The target is an Asp23/Gls24 family envelope stress response protein from Nocardiopsis.

Target sequence: MTGLGHAVARDPGGRTDIPPRVVERVAVQALREVPEAGPARSRVVRAWMSGDNVRLRLRITVRYRRSVTGVADRVRSHVRERVEWATGGRVHHVDIEIAELVR

Starting antibody Fv, numbered sequentially along each chain: VH: QVQLQQWGAGLLKPSETLSLTCGVYGESLSSYLWSWVRQPPGKRLEWIGEINRRGRTNYHPSLKSRVTISLDMSKNQFSLNLTSVTAADTAVYFCARTDLLKSPSLDPWGQGTLVTVSS VL: DIQMTQSPSFVSASVGDRVTITCRASQGYYKNLAWYQQKPGKAPKLVIYAVSNLQSGVPSRFSGSGSGTEFTLTISSLQPEDFATYYCQHYYKGFSFGQGTKLEIK

Co-folded model of the target and the binder:
Amino acid sequence: MTGLGHAVARDPGGRTDIPPRVVERVAVQALREVPEAGPARSRVVRAWMSGDNVRLRLRITVRYRRSVTGVADRVRSHVRERVEWATGGRVHHVDIEIAELVR
Amino acid sequence: QVQLQQWGAGLLKPSETLSLTCGVYGESLSSYLWSWVRQPPGKRLEWIGEINRRGRTNYHPSLKSRVTISLDMSKNQFSLNLTSVTAADTAVYFCARTDLLKSPSLDPWGQGTLVTVSS
Amino acid sequence: DIQMTQSPSFVSASVGDRVTITCRASQGYYKNLAWYQQKPGKAPKLVIYAVSNLQSGVPSRFSGSGSGTEFTLTISSLQPEDFATYYCQHYYKGFSFGQGTKLEIK
Repeated sequence: MTGLGHAVARDPGGRTDIPPRVVERVAVQALREVPEAGPARSRVVRAWMSGDNVRLRLRITVRYRRSVTGVADRVRSHVRERVEWATGGRVHHVDIEIAELVR
Repeated sequence: QVQLQQWGAGLLKPSETLSLTCGVYGESLSSYLWSWVRQPPGKRLEWIGEINRRGRTNYHPSLKSRVTISLDMSKNQFSLNLTSVTAADTAVYFCARTDLLKSPSLDPWGQGTLVTVSS
Repeated sequence: DIQMTQSPSFVSASVGDRVTITCRASQGYYKNLAWYQQKPGKAPKLVIYAVSNLQSGVPSRFSGSGSGTEFTLTISSLQPEDFATYYCQHYYKGFSFGQGTKLEIK
């Protein structure tokens, strides 16, 4: 399987499952789209799946002298919307950790 | 390589239903999102709507009451129905794929089908 | 809906010229703007995604930049095969396209 890999092609429990690894890649791309935010150097994203429900943890950077809360809220909103769009599921938690302020 | 091939009737009378099908070759429908886009002669591209791997749709508000996009997983095809057509629906209709691992963008596209609605 | 407005609507240029096309969004949200090339009678072809990422198989003379509500596509040295209409596109709860910029070679 191309960009969505081996993990989507077949599953024993249902035809609609999407692997956490693919969800994580979708989330990182959405994070990169948010102005003033960026991915942390490591452990940028973790996804947990239970049926159609998704939980995310993101480690991000915020541009120096920007509102950390404001940027984090935009990241949370955009990533949730993107993951729901891509998977068709529901994202009920997006936990944000601020790893670094960057110039 | 992924290819999209589309087919359906190209000449309609007012009030008929436009029906087009897009066949997907080289990958599974369940791996991506799928869109229909149209282009009236000499005008800009107009997005019609999209369908995800779970069959959930998102339609342009101006067309929502008339449009249906559907998946057929067994044939690896997706389709467009647009009811109650008028001359304003004359356009080249394209199917296209959205790669989930890129920002939302459309690649590849089907070859296009000119649909003409007689006046 | 996000409205996309391109300028100029029309460019006439010579082979070797540098060409810049601008796309303005009615609202500034996210860095997910794409550019497409369309030749007569053909489907559009993706050139740039996520503002500045070059699509596979597209020559390196194409580049994209921008942020907020203003984005540009640049062709650094125009070639005869670059004659086409160019569209920008943004995604926010659906795709929105610019009206197009027709590029003609003198």

All structures and mutation effects here are computed predictions, not measurements.

## Mutant 1

Are asparagine in place of heavy-chain Tyr32 and serine in place of light-chain Phe95 predicted to weaken or strengthen binding?

Result: Strengthen it, so this mutant becomes the reference, the design on which further mutations are made. Heavy-chain position 32 loses its hydrogen bond to target Thr2, and light-chain position 95 has no lasting contact either way. The benefit may be indirect, since heavy-chain Arg56 now meets target Trp85 and Gly88, and heavy-chain Leu100 reaches target Val26.

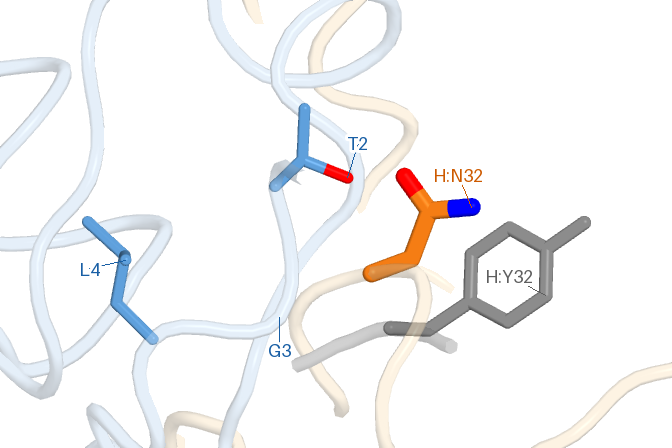
Heavy-chain Tyr32 (gray) and its asparagine replacement (orange), with target Thr2, Gly3 and Leu4 (blue). Only one of the repeated predictions is pictured each time, with dashes for its possible hydrogen bonds; the discussion ignores those that don't recur across predictions.

## Mutant 2

In what direction, if any, does predicted binding move with leucines in place of heavy-chain Arg53 and Arg56, and histidine in place of light-chain Tyr30?

Result: Sharply downward. The leucines cannot make the arginines' hydrogen bonds to the target backbone at Thr16, Thr87 and Gly88. The histidine bonds to target His78 but gives up Glu33 and Val34, and the antibody shifts.

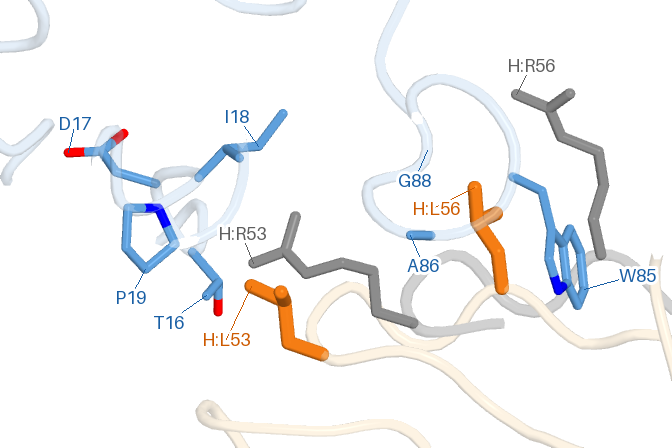
Leucines at heavy-chain 53 and 56, with target Thr16, Ile18, Trp85 and Gly88.

## Mutant 3

Does tyrosine in place of heavy-chain Pro104 make the antibody more or less effective at binding, as modelled?

Result: Less effective. The proline rests against target Arg82, whereas the tyrosine only grazes Val26 and Gln29. The antibody moves and heavy-chain Arg56 loses target Gly88, suggesting that the larger ring fits poorly in this sequence context.

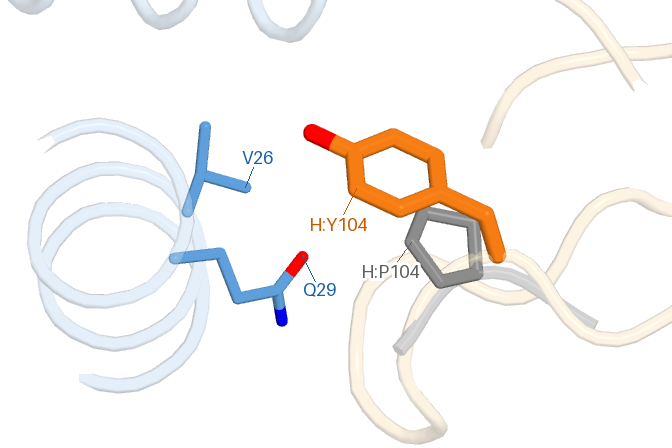
Tyrosine at heavy-chain 104, with the reference overlaid, near target Val26 and Gln29.

## Mutant 4

Tighter or looser predicted binding with leucine in place of light-chain Tyr30?

Result: Neither, really, and the reference stays. Leucine loses target Val34 but still lies against Glu33 and His78, so an aromatic ring appears unnecessary here.

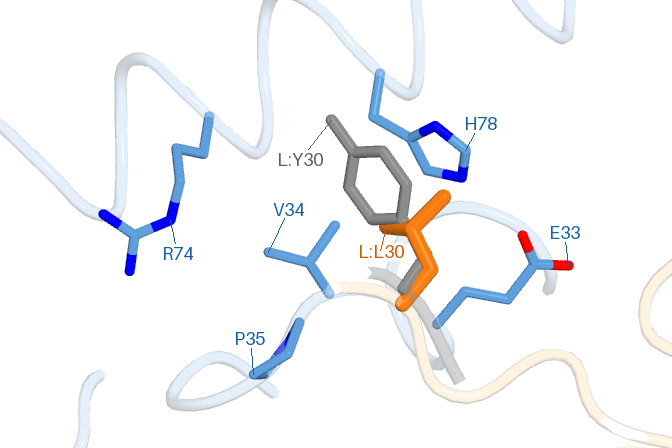
Leucine at light-chain 30, with target Glu33, Val34 and His78.

## Mutant 5

Are aspartates in place of heavy-chain Glu50 and light-chain Asn32 a gain or a loss for computed binding?

Result: A loss. The shorter acid at position 50 drops the hydrogen bond to target Trp85. Light-chain Asp32 forms a salt bridge with target Arg82, but puts a negative charge beside target Glu33, the asparagine's hydrogen-bond partner. Repulsion plausibly contributes.

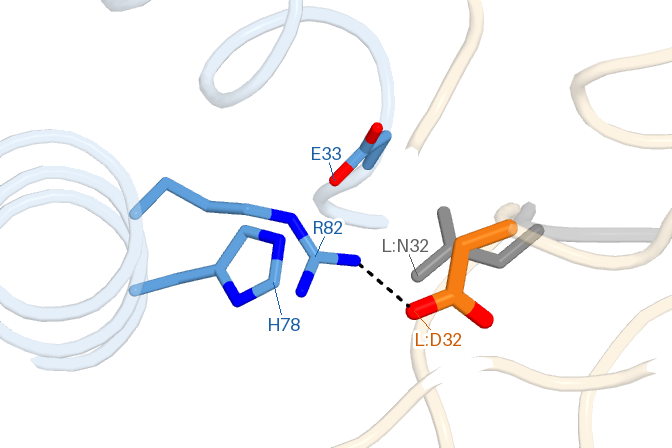
Aspartate at light-chain 32, with target Glu33, His78 and Arg82.

## Mutant 6

With lysine in place of heavy-chain Arg53, phenylalanine in place of Arg54 and proline in place of Leu100, is binding expected to be better or worse?

Result: Far worse. Lysine keeps the charge but none of Arg53's contacts, and phenylalanine cannot form Arg54's salt bridge to target Asp52. Proline gains a backbone hydrogen bond to target Arg82 but leaves Val26. The antibody shifts, and no single mutation can be blamed.

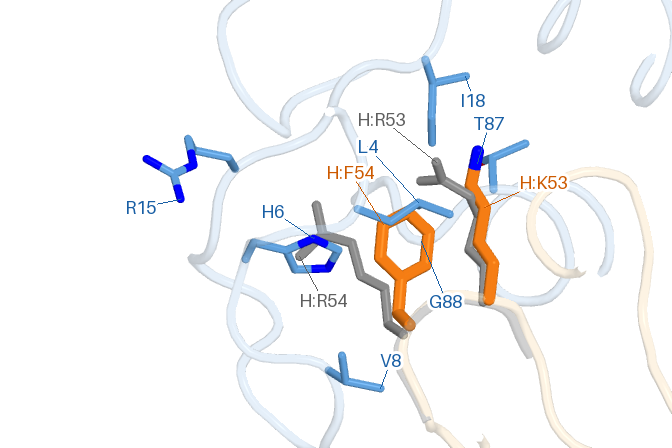
Lysine and phenylalanine at heavy-chain 53 and 54, with the reference overlaid, near target Ile18, Thr87 and Gly88.

## Mutant 7

Does isoleucine in place of heavy-chain Leu100 weaken or strengthen predicted binding?

Result: It strengthens it, giving a new reference. Isoleucine keeps the hydrophobic contacts with target Val26 and Ala86, and its backbone gains a hydrogen bond to target Arg82. Branching nearer the backbone may settle the loop more favorably.

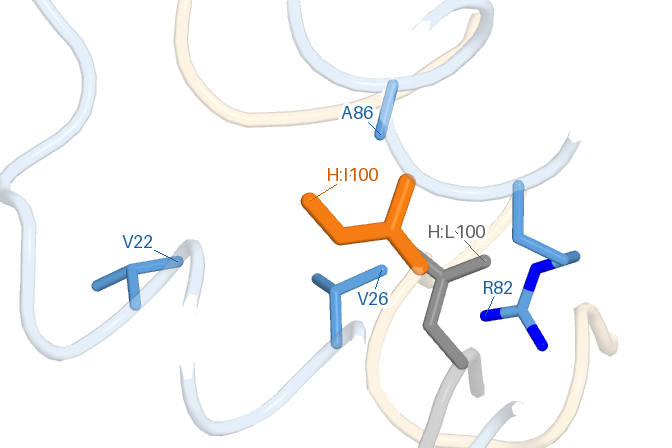
Isoleucine at heavy-chain 100, with target Val26, Arg82 and Ala86.

## Mutant 8

Which way, if any, does isoleucine in place of light-chain Tyr30 move modelled binding?

Result: Steeply downward. Contact with target Glu33, Val34 and His78 disappears, and heavy-chain Ile100 and Ser103 lose hydrogen bonds to target Arg82 and Gln29. Since leucine is tolerated in the earlier reference, shape seems to matter beyond hydrophobicity.

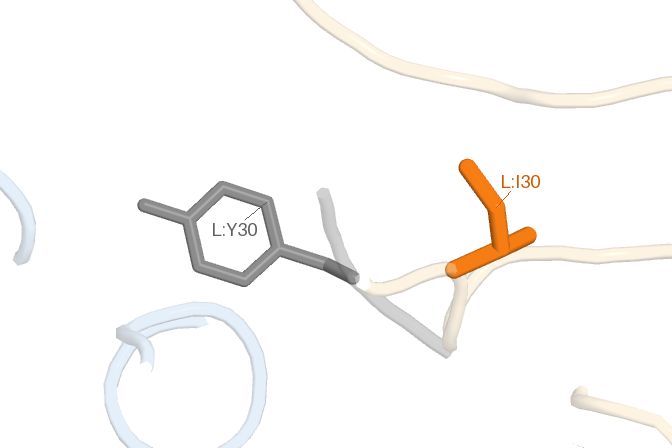
Isoleucine at light-chain 30, with the reference overlaid and no target residue near enough to draw.

## Mutant 9

Are tyrosine in place of heavy-chain Asn52 and isoleucine in place of heavy-chain Arg56 predicted to make binding more or less effective?

Result: Much less effective. Both original residues touch target Trp85, with Asn52 bonding to its backbone. The tyrosine bonds instead to the target backbone at Ala86 and Thr87, while isoleucine only brushes Gly88. The antibody shifts and heavy-chain Arg53 loses target Thr16 and Ile18, so the new bonds may come at the cost of the loop's placement.

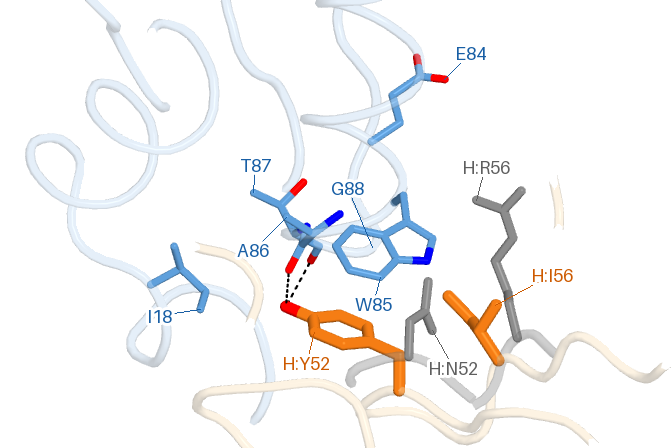
Tyrosine and isoleucine at heavy-chain 52 and 56, with target Trp85 through Gly88.

## Mutant 10

Tighter or looser computed binding with tyrosine in place of heavy-chain Arg54 and leucine in place of heavy-chain Ser103?

Result: Much looser. Tyrosine trades the salt bridge with target Asp52 for hydrogen bonds to the target backbone at Arg15 and Thr16. Leucine meets target Arg82 but lacks the serine's hydrogen bonds to Gln29 and Glu33. Either polar loss could matter.

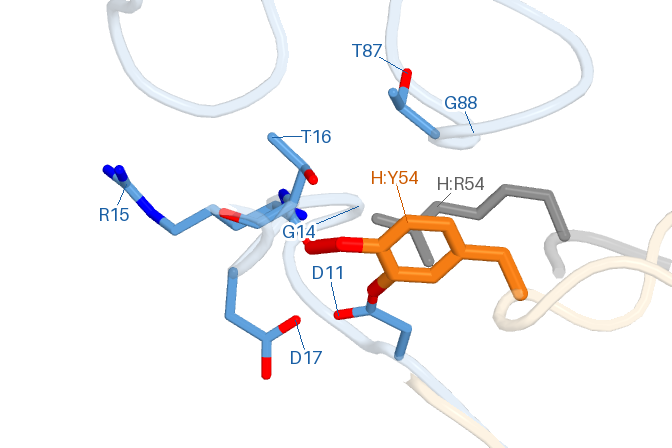
Tyrosine at heavy-chain 54, with target Arg15, Thr16, Thr87 and Gly88.

## Mutant 11

Is proline in place of heavy-chain Leu33 a gain or a loss for predicted binding?

Result: Neither one, and leucine stays. Both nonpolar residues sit against target Trp85, which may explain the tolerance. A new salt bridge between light-chain Lys93 and target Glu81 brings no evident net benefit.

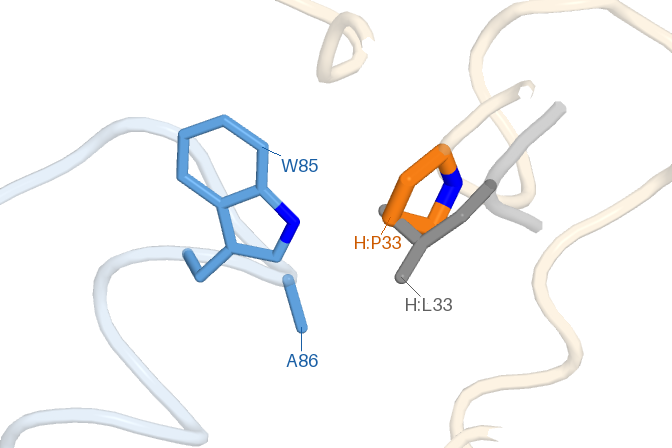
Proline at heavy-chain 33, with target Trp85 and Ala86.

## Mutant 12

With only tyrosine in place of heavy-chain Arg54, is the mutant expected to bind better or worse than the reference?

Result: Far worse. The ring touches target His6, Ala9, Thr87 and Gly88, but the salt bridge to Asp52 is gone and the antibody moves. Extra packing apparently cannot replace that charge pair.

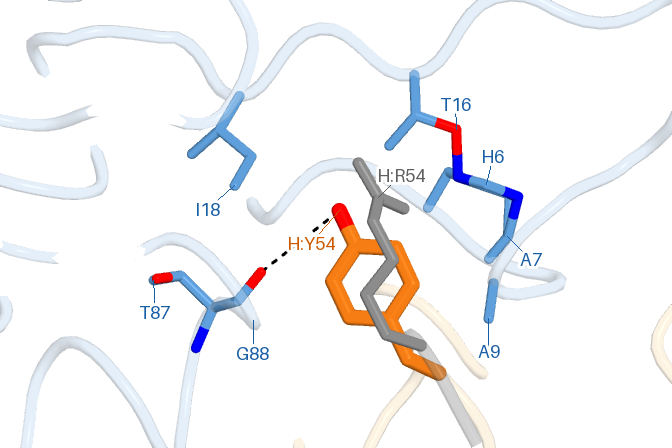
Tyrosine at heavy-chain 54, with target His6, Ala9, Thr87 and Gly88.

## Mutant 13

Do tryptophan in place of heavy-chain Arg54 and leucine in place of light-chain Lys93 weaken or strengthen modelled binding?

Result: They weaken it greatly. Position 93 hardly reaches target Glu81 before or after. Tryptophan lies against target Thr87 and Gly88 in a shifted complex, and the missing salt bridge to Asp52 is again the likelier cause.

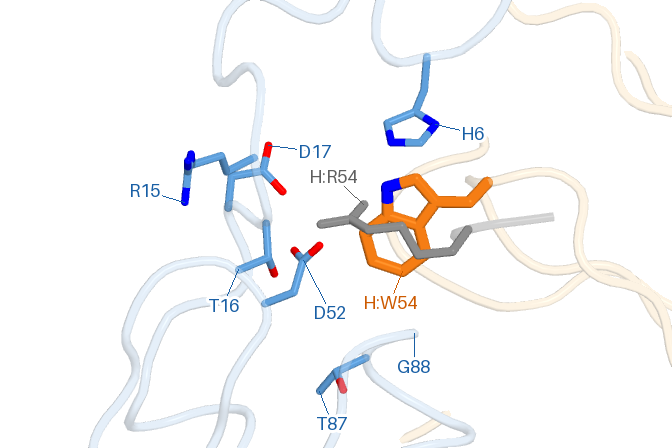
Tryptophan at heavy-chain 54, with target Asp52, Thr87 and Gly88.

## Mutant 14

In what direction, if any, does predicted binding move with lysine in place of heavy-chain Asn58, tyrosine in place of heavy-chain Pro104 and alanine in place of light-chain Asn32?

Result: Upward, and all three enter the reference. Lysine keeps the contact with target Trp85, and alanine touches target Glu33 without the former hydrogen bond. Tyr104 now lies against target Arg82 and Trp85 and bonds to the Arg82 backbone, while light-chain Tyr91 also engages that arginine. The same tyrosine is unfavorable in mutant 3, so context matters. The small alanine may make room, but no mutant isolates this.

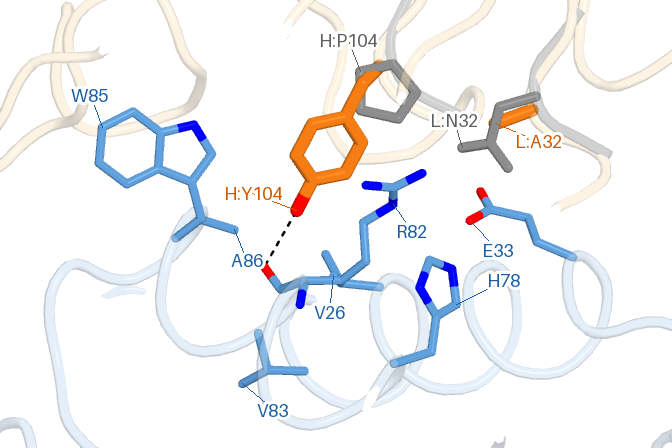
Tyrosine at heavy-chain 104 and alanine at light-chain 32, with target Glu33, Arg82 and Trp85.

## Mutant 15

Is computed binding more or less effective with histidine in place of heavy-chain Ser30, leucine in place of Arg53 and serine in place of Leu101?

Result: Far less effective. Position 30 stays peripheral. Leucine moves to target Ala86, abandoning the arginine's hold on Thr16, Ile18 and Thr87, and the small serine loses Leu101's packing against target Arg25 and Val26. The antibody shifts, and both losses may contribute.

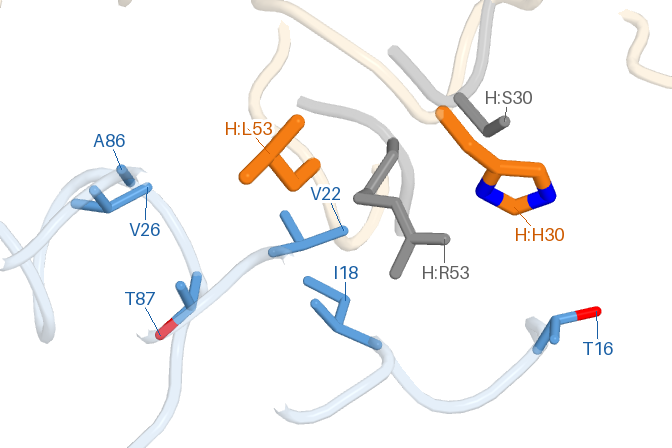
Leucine and histidine at heavy-chain 53 and 30, with the reference overlaid, near target Thr16, Val22 and Ala86.

## Mutant 16

Tighter or looser predicted binding with tyrosine in place of heavy-chain Ser28, leucine in place of Glu50 and tryptophan in place of Thr57?

Result: Neither, really, and the reference stands. Tyrosine reaches target Val8 where serine skims Gly14, and position 57 remains marginal. As the antibody shifts, leucine still touches target Trp85, which loses its hydrogen bonds with heavy-chain Glu50 and light-chain Tyr91. Those bonds may be dispensable, or offset by the new contact.

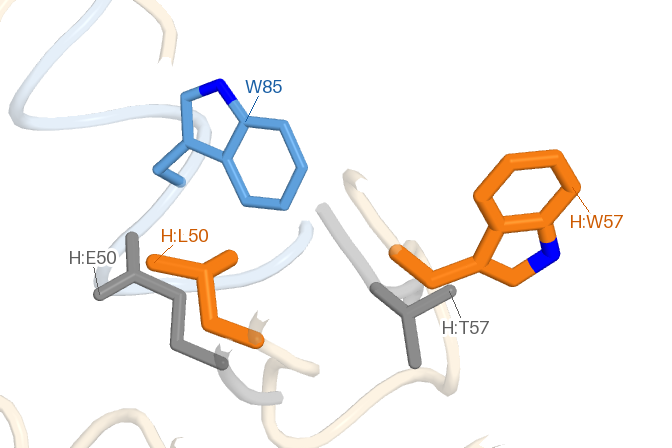
Tryptophan and leucine at heavy-chain 57 and 50, with target Trp85.

## What the predictions favor

The best design is mutant 14, predicted to bind far better than the start, with a confidently modelled interface. It carries heavy-chain Asn32, Lys58, Ile100 and Tyr104, and light-chain Ala32 and Ser95.

Final sequence: VH: QVQLQQWGAGLLKPSETLSLTCGVYGESLSSNLWSWVRQPPGKRLEWIGEINRRGRTKYHPSLKSRVTISLDMSKNQFSLNLTSVTAADTAVYFCARTDILKSYSLDPWGQGTLVTVSS VL: DIQMTQSPSFVSASVGDRVTITCRASQGYYKALAWYQQKPGKAPKLVIYAVSNLQSGVPSRFSGSGSGTEFTLTISSLQPEDFATYYCQHYYKGSSFGQGTKLEIK

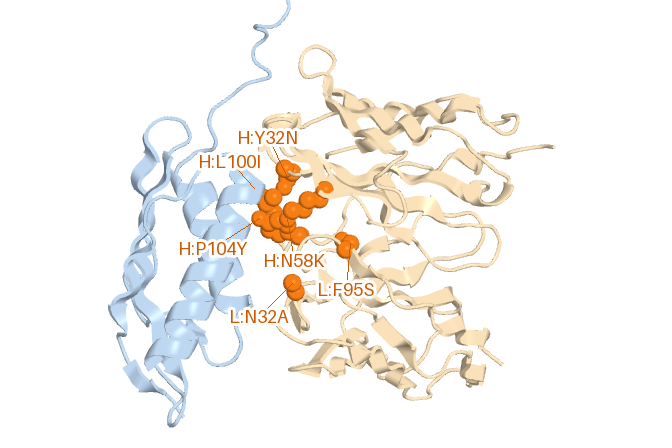
The final complex, with the target pale blue, the antibody pale orange and mutated side chains as orange spheres.

The predictions most clearly favor arginine at heavy-chain 54, paired with target Asp52. They also favor keeping heavy-chain Asn52 and Arg53, which bond to the target backbone, although neither is tested alone. Target Trp85 is the hub, surrounded by heavy-chain 33, 50, 52, 56, 58 and 104 and light-chain Tyr91, with some latitude at 33 and 50.

Target Val26 suits hydrophobic residues at heavy-chain 100 and 101, with isoleucine preferred to leucine at 100. Around target Glu33, the favored design has a small hydrogen-bonding residue at heavy-chain 103, an uncharged one at light-chain 32, and tyrosine, or perhaps leucine, at light-chain 30.

The predictions disfavor aromatics at heavy-chain 54, isoleucine at light-chain 30 and, less certainly, an acid beside target Glu33. Tyrosine at heavy-chain 104 is favored only alongside other mutations.